Nanobody mutations at a helical face of FAM136A

The nanobody in this study covered a helical surface of protein FAM136A from Eimeriidae, where exposed hydrophobic side chains lie among glutamines and charged residues. All structures and binding effects described here were computed, and none was measured.

Target sequence: MASLEETAKVFQGKFESMIRDITILSLPMQKKAFQCCVSCFDSHKGEPENIAECIGQCHEPSQAFNRVLQREVEGLQTTIESCQKICFNRIAPKLESASSQREKTALEEEKDACFVQCFNNGIPVIAEISGRLRRRVAN

Starting nanobody: QVQLVESGGGLVQPGGSLRLSCAASRSTLRTYDAGWYRQAPGKERESVASHGIFGFIDYADSVKGRFTISRDNAKNTVYLQMNSLKPEDTAVYYCTTKSFGGPDPSWGQGTQVTVSS

Co-folded model of the target and the binder:
């Protein structure tokens, strides 16, 4: 069984890889926003307030996507935290009543194994989030 | 653009403590990774500590047991508690964050930490 540290590193790496992949996929949307901005200067020549409003609208699709991305990541964070909280709440009373170092060590190992399950169960959720985000950026 | 505001640096005696903080601007996206780097005069910038939003924390060997990184995701703020400071810890400390929607890490301006008698 992989250690808690090893498992957490794997989870963090898969999350970072997803963010990197999604960011790369979003680059055409970002390019389109800047092309739109350039056109605002042509469409509203000599009209600085209209140019500013136009530019703001150009960025709305990217901003909307970033809000969705943020929501998905917050949901993932909440999922992992809730799972870890369940682990802690199950084991903390036993640690408070433990009378020997052997018992305390065993309970710490049980807590670590519980946290490992939280991360392992979270890995498929990363893939689900990736799928939703990929479909969103394609549209 | 993300702007990072660092604070908490200063002059301290060996064995003393400092707490650094780094906050993103009020209009920033939530960050998913945060870290502290330091650069001593004449040396390359080195990683000190990093904190992911899922609780993974990593420290340089030279600071393990003395420094503690923490984060407050609701405030987009990361902290570095530095205890048992040594003259070798003297450096400019920089925070960095990675945010959603941007490919490049953001860096703060740095804060000076000086450990001297």
């Amino acid at each position: 069984m992989a250690s808690l540290e090893e498992t957490a590193k794997v989870f963090q790496g898969k999350f970072e890889s997803m963010i990197r992949d999604i960011t790369i996929l979003s680059l055409p949307m970002q390019k389109k926003a800047f092309q739109c901005c350039v056109s605002c200067f042509d469409s509203h020549k000599g009209e600085p307030e209209n140019i500013a409003e136009c530019i703001g609208q150009c960025h709305e699709p990217s901003q909307a996507f970033n809000r969705v991305l943020q929501r998905e990541v917050e949901g993932l964070q909440t999922t992992i935290e809730s799972c870890q909280k369940i682990c802690f709440n199950r084991i903390a009373p036993k640690l408070e009543s433990a009378s020997s170092q052997r018992e305390k060590t065993a309970l710490e190992e049980e807590k670590d194994a519980c946290f490992v399950q939280c991360f392992n169960n979270g890995i498929p959720v990363i893939a689900e989030i990736s799928g939703r985000l990929r479909r969103r950026v394609a549209n | 653009q993300v702007q990072l505001v660092e604070s908490g640096g200063g002059l301290v005696q060996p064995g003393g403590s400092l707490r650094l903080s780094c906050a993103a601007s009020r209009s920033t996206l939530r960050t998913y990774d945060a870290g502290w780097y330091r650069q001593a005069p004449g040396k390359e910038r080195e990683s000190v500590a990093s904190h992911g939003i899922f609780g993974f924390i990593d420290y340089a060997d030279s600071v393990k047991g003395r420094f503690t990184i923490s984060r407050d995701n609701a405030k987009n703020t990361v902290y570095l508690q530095m205890n048992s400071l040594k003259p070798e810890d003297t450096a400019v400390y920089y925070c960095t964050t990675k945010s959603f929607g941007g490919p490049d890490p953001s860096w703060g301006q740095g804060t000076q930490v000086t450990v001297s008698s």

Residues are numbered sequentially along each chain, without an antibody numbering scheme. At the start, the binder's CDR1 placed Tyr32 against target Phe15 and Ile19, and Arg30 formed a salt bridge with target Glu74. CDR2 supplied Ile53, Phe54 and Phe56, while Phe100 in CDR3 rested on target Gln70 and Val73. Each design was made from the best one so far, the incumbent, and compared with it.

1. Tyr32Gln in CDR1 and Gly101Gln in CDR3 together were predicted to strengthen binding greatly. Gln32 gave up the tyrosine's packing on target Phe15 and Ile19. Where the glycine had only grazed the target, Gln101 hydrogen-bonded to Asn66 and packed against Leu69. The wider interface also shifted: binder Arg30 gained hydrogen bonds to target Gln77 and Thr78, binder Thr31 gained one to Gln70, and Phe100 now reached Phe15 and Ile19, although CDR2 lost some packing. Neither mutation could be credited alone, and the pair became the incumbent.

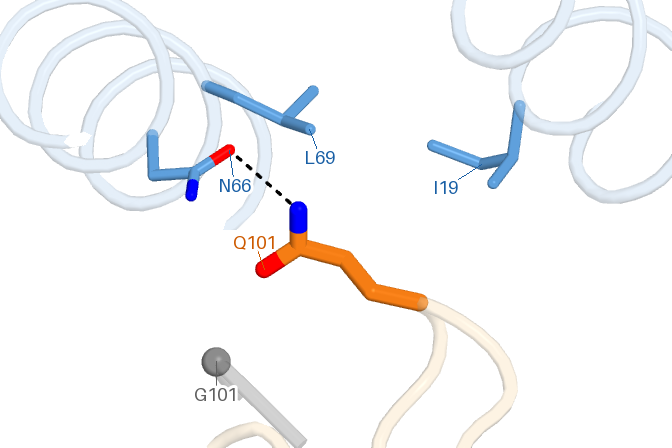
Gly101Gln near target Ile19, Asn66 and Leu69, with the old binder laid onto the new pose, the old side chain gray, the new one orange and target residues blue. Only one of the repeated predictions is pictured each time, with dashes for its possible hydrogen bonds; the description keeps to bonds found in a majority of the models.

2. With Phe100Arg in CDR3, computed binding went down sharply. The phenylalanine had lain across target Phe15, Ile19, Leu69, Gln70 and Val73, and the variant had no reliable pose. A flexible, charged side chain was probably a poor substitute for an aromatic ring on this largely hydrophobic patch. Phe100 stayed.

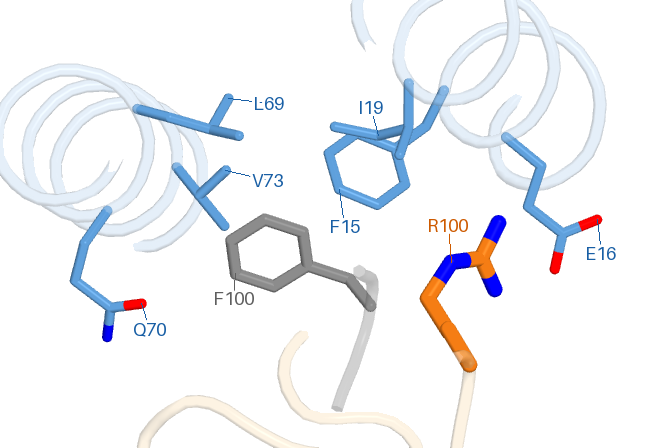
Phe100Arg laid onto the earlier pose, near target Phe15, Ile19, Leu69 and Val73.

3. The design carrying Arg30Leu in CDR1 and Phe56Trp in CDR2 was expected to be a much weaker binder. Arg30 had made a backbone hydrogen bond to target Gln77, a hydrogen bond to Thr78 and, in this incumbent, a salt bridge with Glu81. Leucine merely packed against Glu74 and Gln77. Trp56 kept the phenylalanine's contacts with target Glu5 and Ala8 and added Leu4. Either the lost polar bonds or the larger ring could have been responsible, and both mutations were discarded.

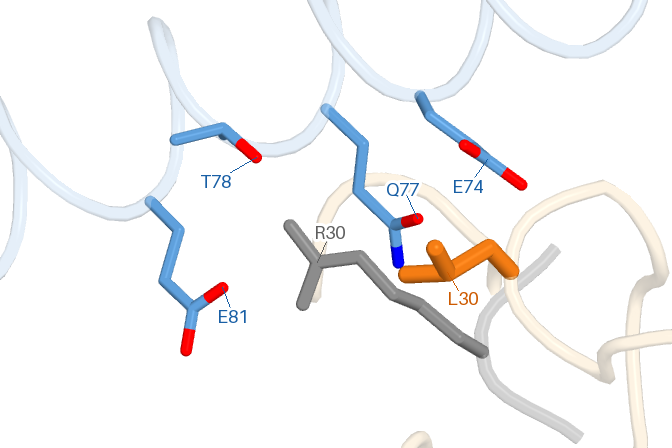
Arg30Leu beside target Glu74, Gln77, Thr78 and Glu81.

4. Pairing Arg30Glu with Ile53Val in CDR2 was predicted to weaken binding severely. The complex could not be modelled with confidence. Glutamate would have put a negative charge near target Glu74 and Glu81, a plausible source of repulsion. Valine shortened a residue that had packed on target Phe15 and made a backbone hydrogen bond to Gln77. This design alone could not separate the two effects, and the incumbent remained.

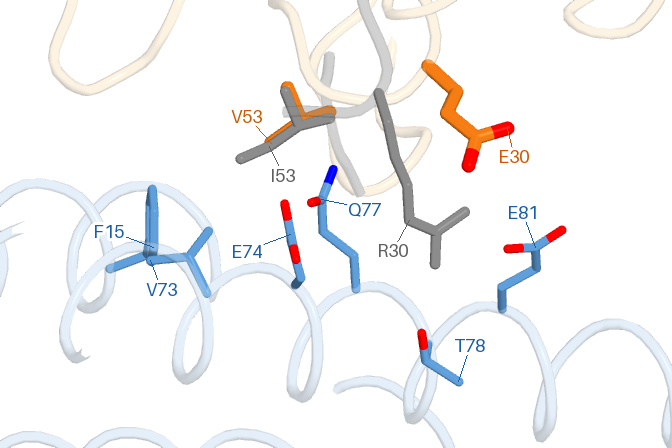
Arg30Glu and Ile53Val with target Phe15, Glu74, Gln77 and Glu81.

5. Computed binding went up with Phe56Ile in CDR2. The phenylalanine had rested on target Glu5 and Ala8, whereas isoleucine contacted Ala8 and Gln12, one helical turn further along. A compact, branched hydrophobic side chain may have fitted this part of the helix better than a broad ring. Ile56 joined Gln32 and Gln101 in the new incumbent.

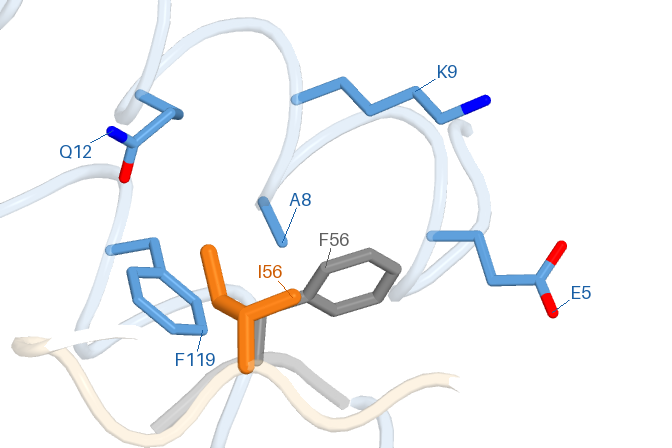
Phe56Ile alongside target Glu5, Ala8, Lys9 and Gln12.

6. Ile53Val combined with Phe100Gly gave a design expected to be a far weaker binder. No dependable pose emerged. Glycine removed the entire side chain that had covered target Phe15, Ile19, Leu69 and Val73, and probably loosened CDR3, while valine trimmed another residue touching Phe15. Losing the ring seemed the larger change, though the two were tested together. Neither was kept.

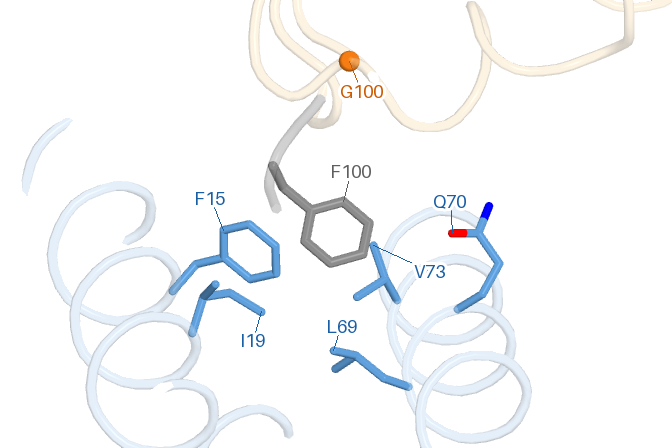
Phe100Gly laid onto the earlier pose, near target Phe15, Ile19, Leu69 and Val73.

7. Leu29Ile in CDR1 and Ile57Thr in CDR2 left computed binding about the same. Neither position made steady contact with the target before or after mutation. Belonging to a binding loop did not make these residues part of the interface, and the incumbent was retained.

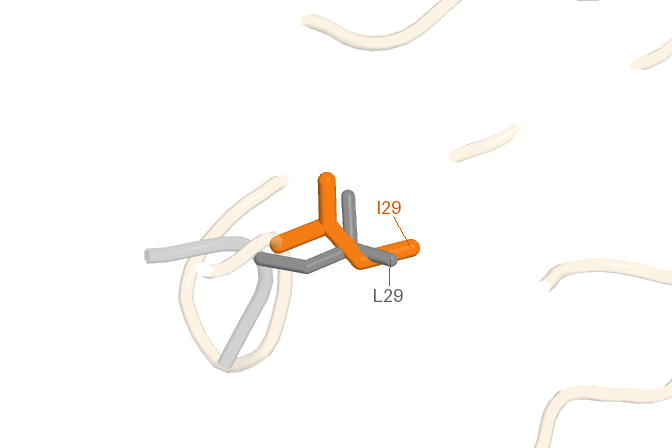
Leu29Ile, with no target residue close enough to be drawn.

8. On its own, Ile57Thr was predicted to make little difference to binding. The threonine, like the isoleucine, had no lasting target contact, so its hydroxyl group found no partner across the interface. This also suggested that the previous design had not concealed two opposing effects. Ile57 stayed.

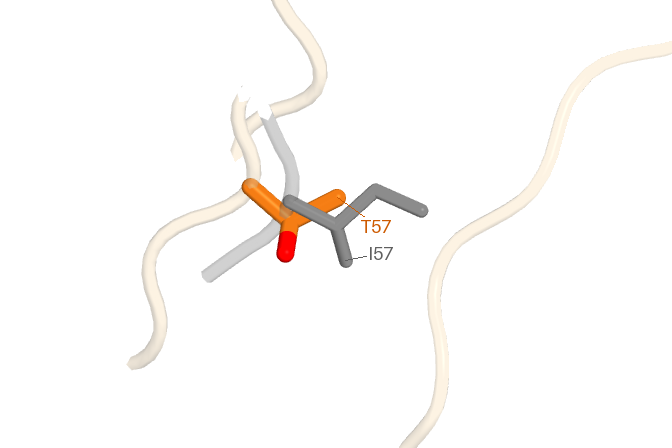
Ile57Thr, with no target residue near enough to appear.

9. Ile56Ser and Phe100Pro together were predicted to weaken binding. Serine touched target Ala8 and Lys9 instead of Ala8 and Gln12. Proline still packed against target Phe15 and Ile19 but no longer reached Leu69 or Val73, and neighboring Gln101 lost its hydrogen bond to Asn66. Binder Asp58 gained a salt bridge with target Lys9, and binder Asp33 gained a hydrogen bond to Gln12 while coming close to the like-charged Glu16. The new polar bonds apparently did not make up for these drawbacks, and the pair was dropped.

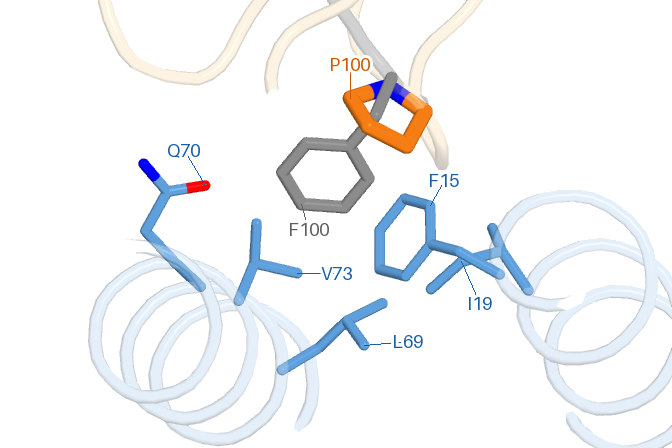
Phe100Pro with target Phe15, Ile19, Leu69 and Val73.

10. Computed binding went down steeply when Arg30Leu was combined with Phe54Tyr in CDR2. The variant could not be placed reliably on the target. Leucine lacked the polar side chain with which Arg30 could bond to target Thr78. Tyrosine added a hydroxyl to a ring that had nestled among target Phe11, Phe15, Leu76 and Gln77. Either might have disrupted the interface, and the incumbent stood.

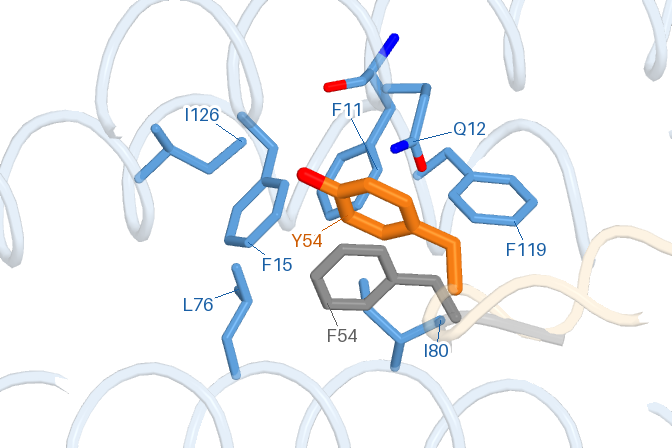
Phe54Tyr laid onto the earlier pose, near target Phe11, Phe15, Leu76 and Ile80.

11. A much weaker binder was expected from Thr31Val in CDR1 together with Phe54Leu. The pose was again uncertain. Thr31 had packed against target Gln70 and Glu74 and hydrogen-bonded to Gln70, and valine has a similar shape but no hydroxyl. Leucine kept position 54 hydrophobic but lacked the flat ring that had met target Phe11 and Phe15. The loss could not be assigned to either mutation, and both were rejected.

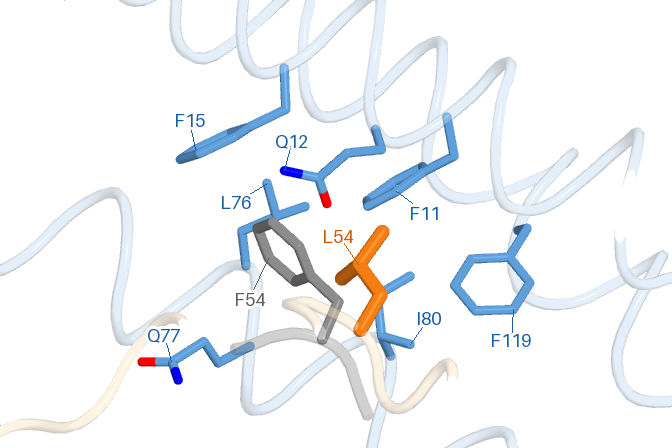
Phe54Leu laid onto the earlier pose, near target Phe11, Phe15, Leu76 and Gln77.

12. Thr28His in CDR1 produced no clear change in computed binding. Threonine had only brushed target Gln70, and histidine made no steady contact. The hydrogen bond from binder Gln101 to target Asn66 also disappeared, suggesting that this bond was not essential. Thr28 was retained.

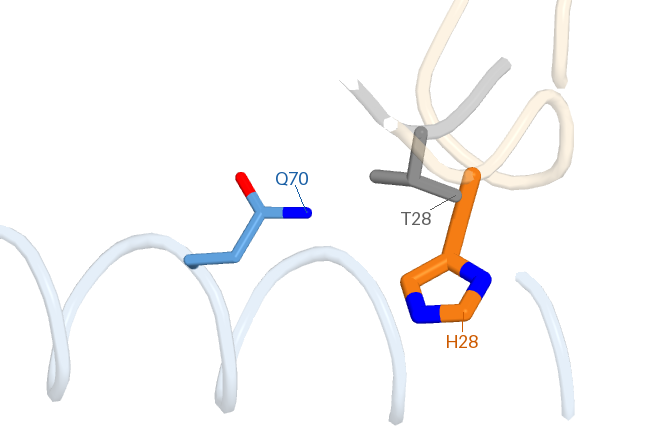
Thr28His near target Gln70.

13. The Asp104His design, mutated in CDR3, was expected to bind about as well as the incumbent. Neither side chain engaged the target steadily, which probably explained why removing a negative charge mattered so little. The mutation was not carried forward.

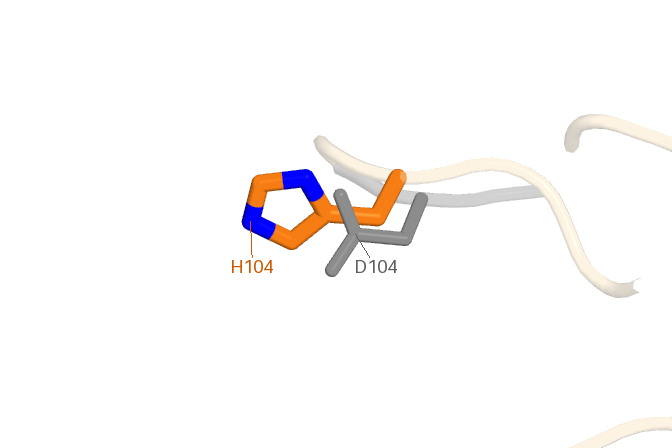
Asp104His, with no target residue within drawing range.

14. Phe54Tyr alone was predicted to weaken binding greatly. The phenylalanine's packing against target Phe11, Phe15, Leu76 and Gln77 gave way to a complex with no trustworthy pose. This mostly hydrophobic site probably lacked room, or a hydrogen-bonding partner, for the added hydroxyl. The mutation was thus enough to explain the loss in design 10, whatever Arg30Leu had contributed. Phe54 stayed.

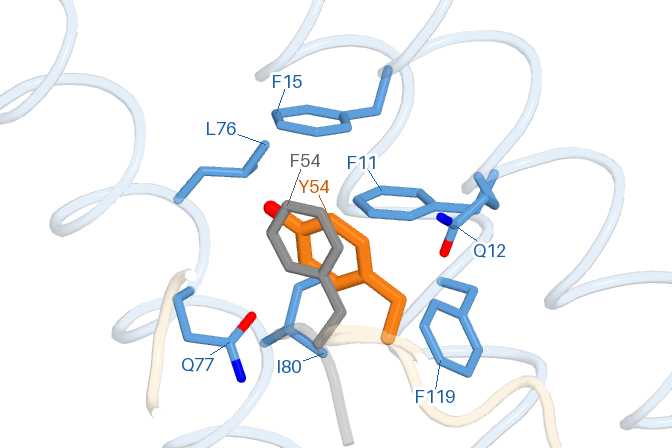
Phe54Tyr among target Phe11, Phe15, Leu76 and Ile80.

15. With Ile53Leu and Phe54Gly, computed binding fell a long way. The model did not settle on a convincing pose. Glycine would have left the site around target Phe11 and Leu76 unfilled, while leucine altered the branching of the side chain next to target Phe15. The result fitted a need for phenylalanine at position 54, although Ile53Leu may have contributed. The incumbent was unchanged.

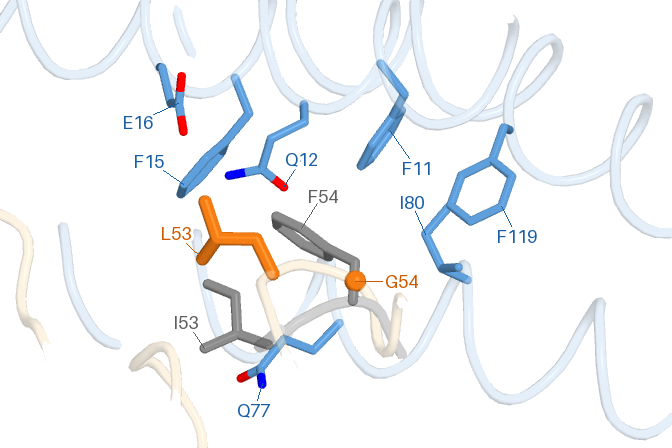
Ile53Leu and Phe54Gly laid onto the earlier pose, near target Phe11, Phe15, Gln77 and Ile80.

16. Arg30Leu with Ile53Leu was expected to yield a far weaker binder. Both positions kept their backbone hydrogen bonds to target Gln77, and Leu53 still packed on Phe15 while also touching Gln77. Leu30 lay against target Glu74 and Gln77 but lost the hydrogen bond to Thr78. That loss, along with removal of a positive charge near target glutamates, offered a plausible explanation, though neither mutation was isolated. Both were set aside.

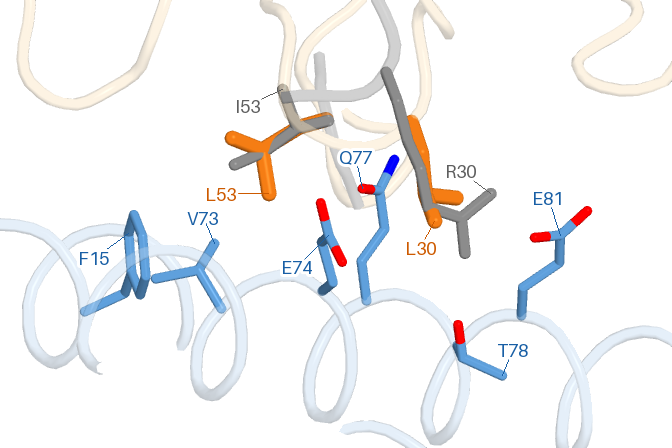
Arg30Leu and Ile53Leu with target Phe15, Glu74, Gln77 and Thr78.

17. Ile53Val by itself left computed binding essentially unchanged. Valine packed against target Gln77, without the isoleucine's contact with Phe15 or its backbone hydrogen bond. This tolerance pointed to Phe100Gly as the main cause of the loss in design 6 and, less directly because the incumbent differed, to Arg30Glu in design 4. Ile53 was kept.

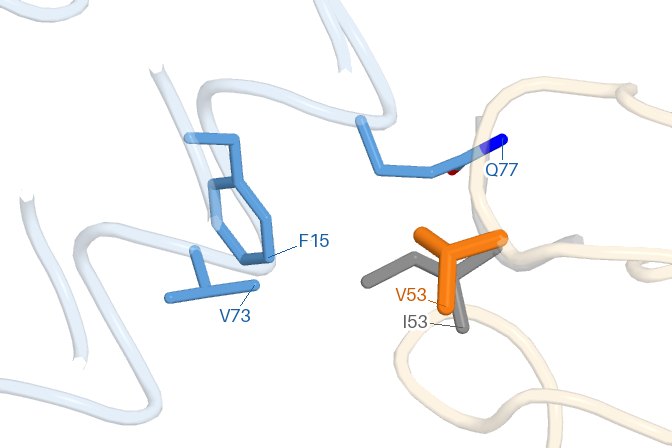
Ile53Val near target Phe15, Val73 and Gln77.

The best design overall was design 5, which carried Tyr32Gln, Phe56Ile and Gly101Gln. It was expected to be a much stronger binder than the starting nanobody, although its modelled interface was only moderately confident.

Final nanobody: QVQLVESGGGLVQPGGSLRLSCAASRSTLRTQDAGWYRQAPGKERESVASHGIFGIIDYADSVKGRFTISRDNAKNTVYLQMNSLKPEDTAVYYCTTKSFQGPDPSWGQGTQVTVSS

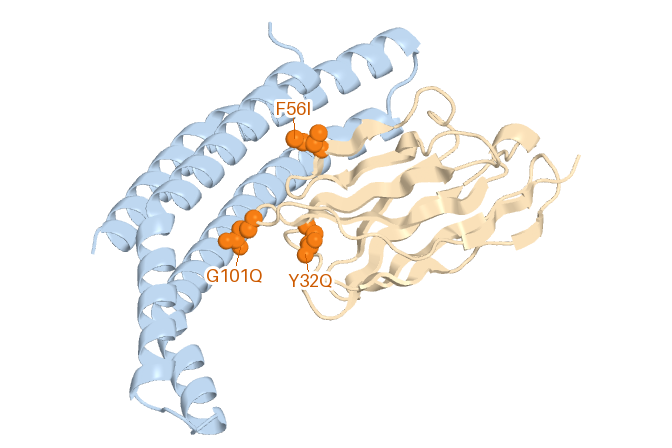
The whole final complex, with the target pale blue, the binder pale orange and the side chains that differ from the start shown as orange spheres.

For this target, the predictions favored two phenylalanines on the binder: Phe54 against target Phe11, Phe15, Leu76 and Gln77, and Phe100 across target Phe15, Ile19, Leu69 and Val73. Tyrosine at 54 and arginine at 100 were each enough to weaken predicted binding greatly, and every design with a smaller residue at either position also fared worse. Position 56 did best with a compact hydrophobic isoleucine against target Ala8 and Gln12.

Around this core, the predictions favored polar residues: Arg30 by target Gln77 and Thr78, Thr31 by Gln70, and Gln101 by Asn66 and Leu69, introduced together with Gln32. The evidence for each came from paired mutations, but it argued against leucine or glutamate at position 30. Position 53 tolerated valine, and the mutations tried at 28, 29, 57 and 104, which had little or no target contact, brought no predicted gain.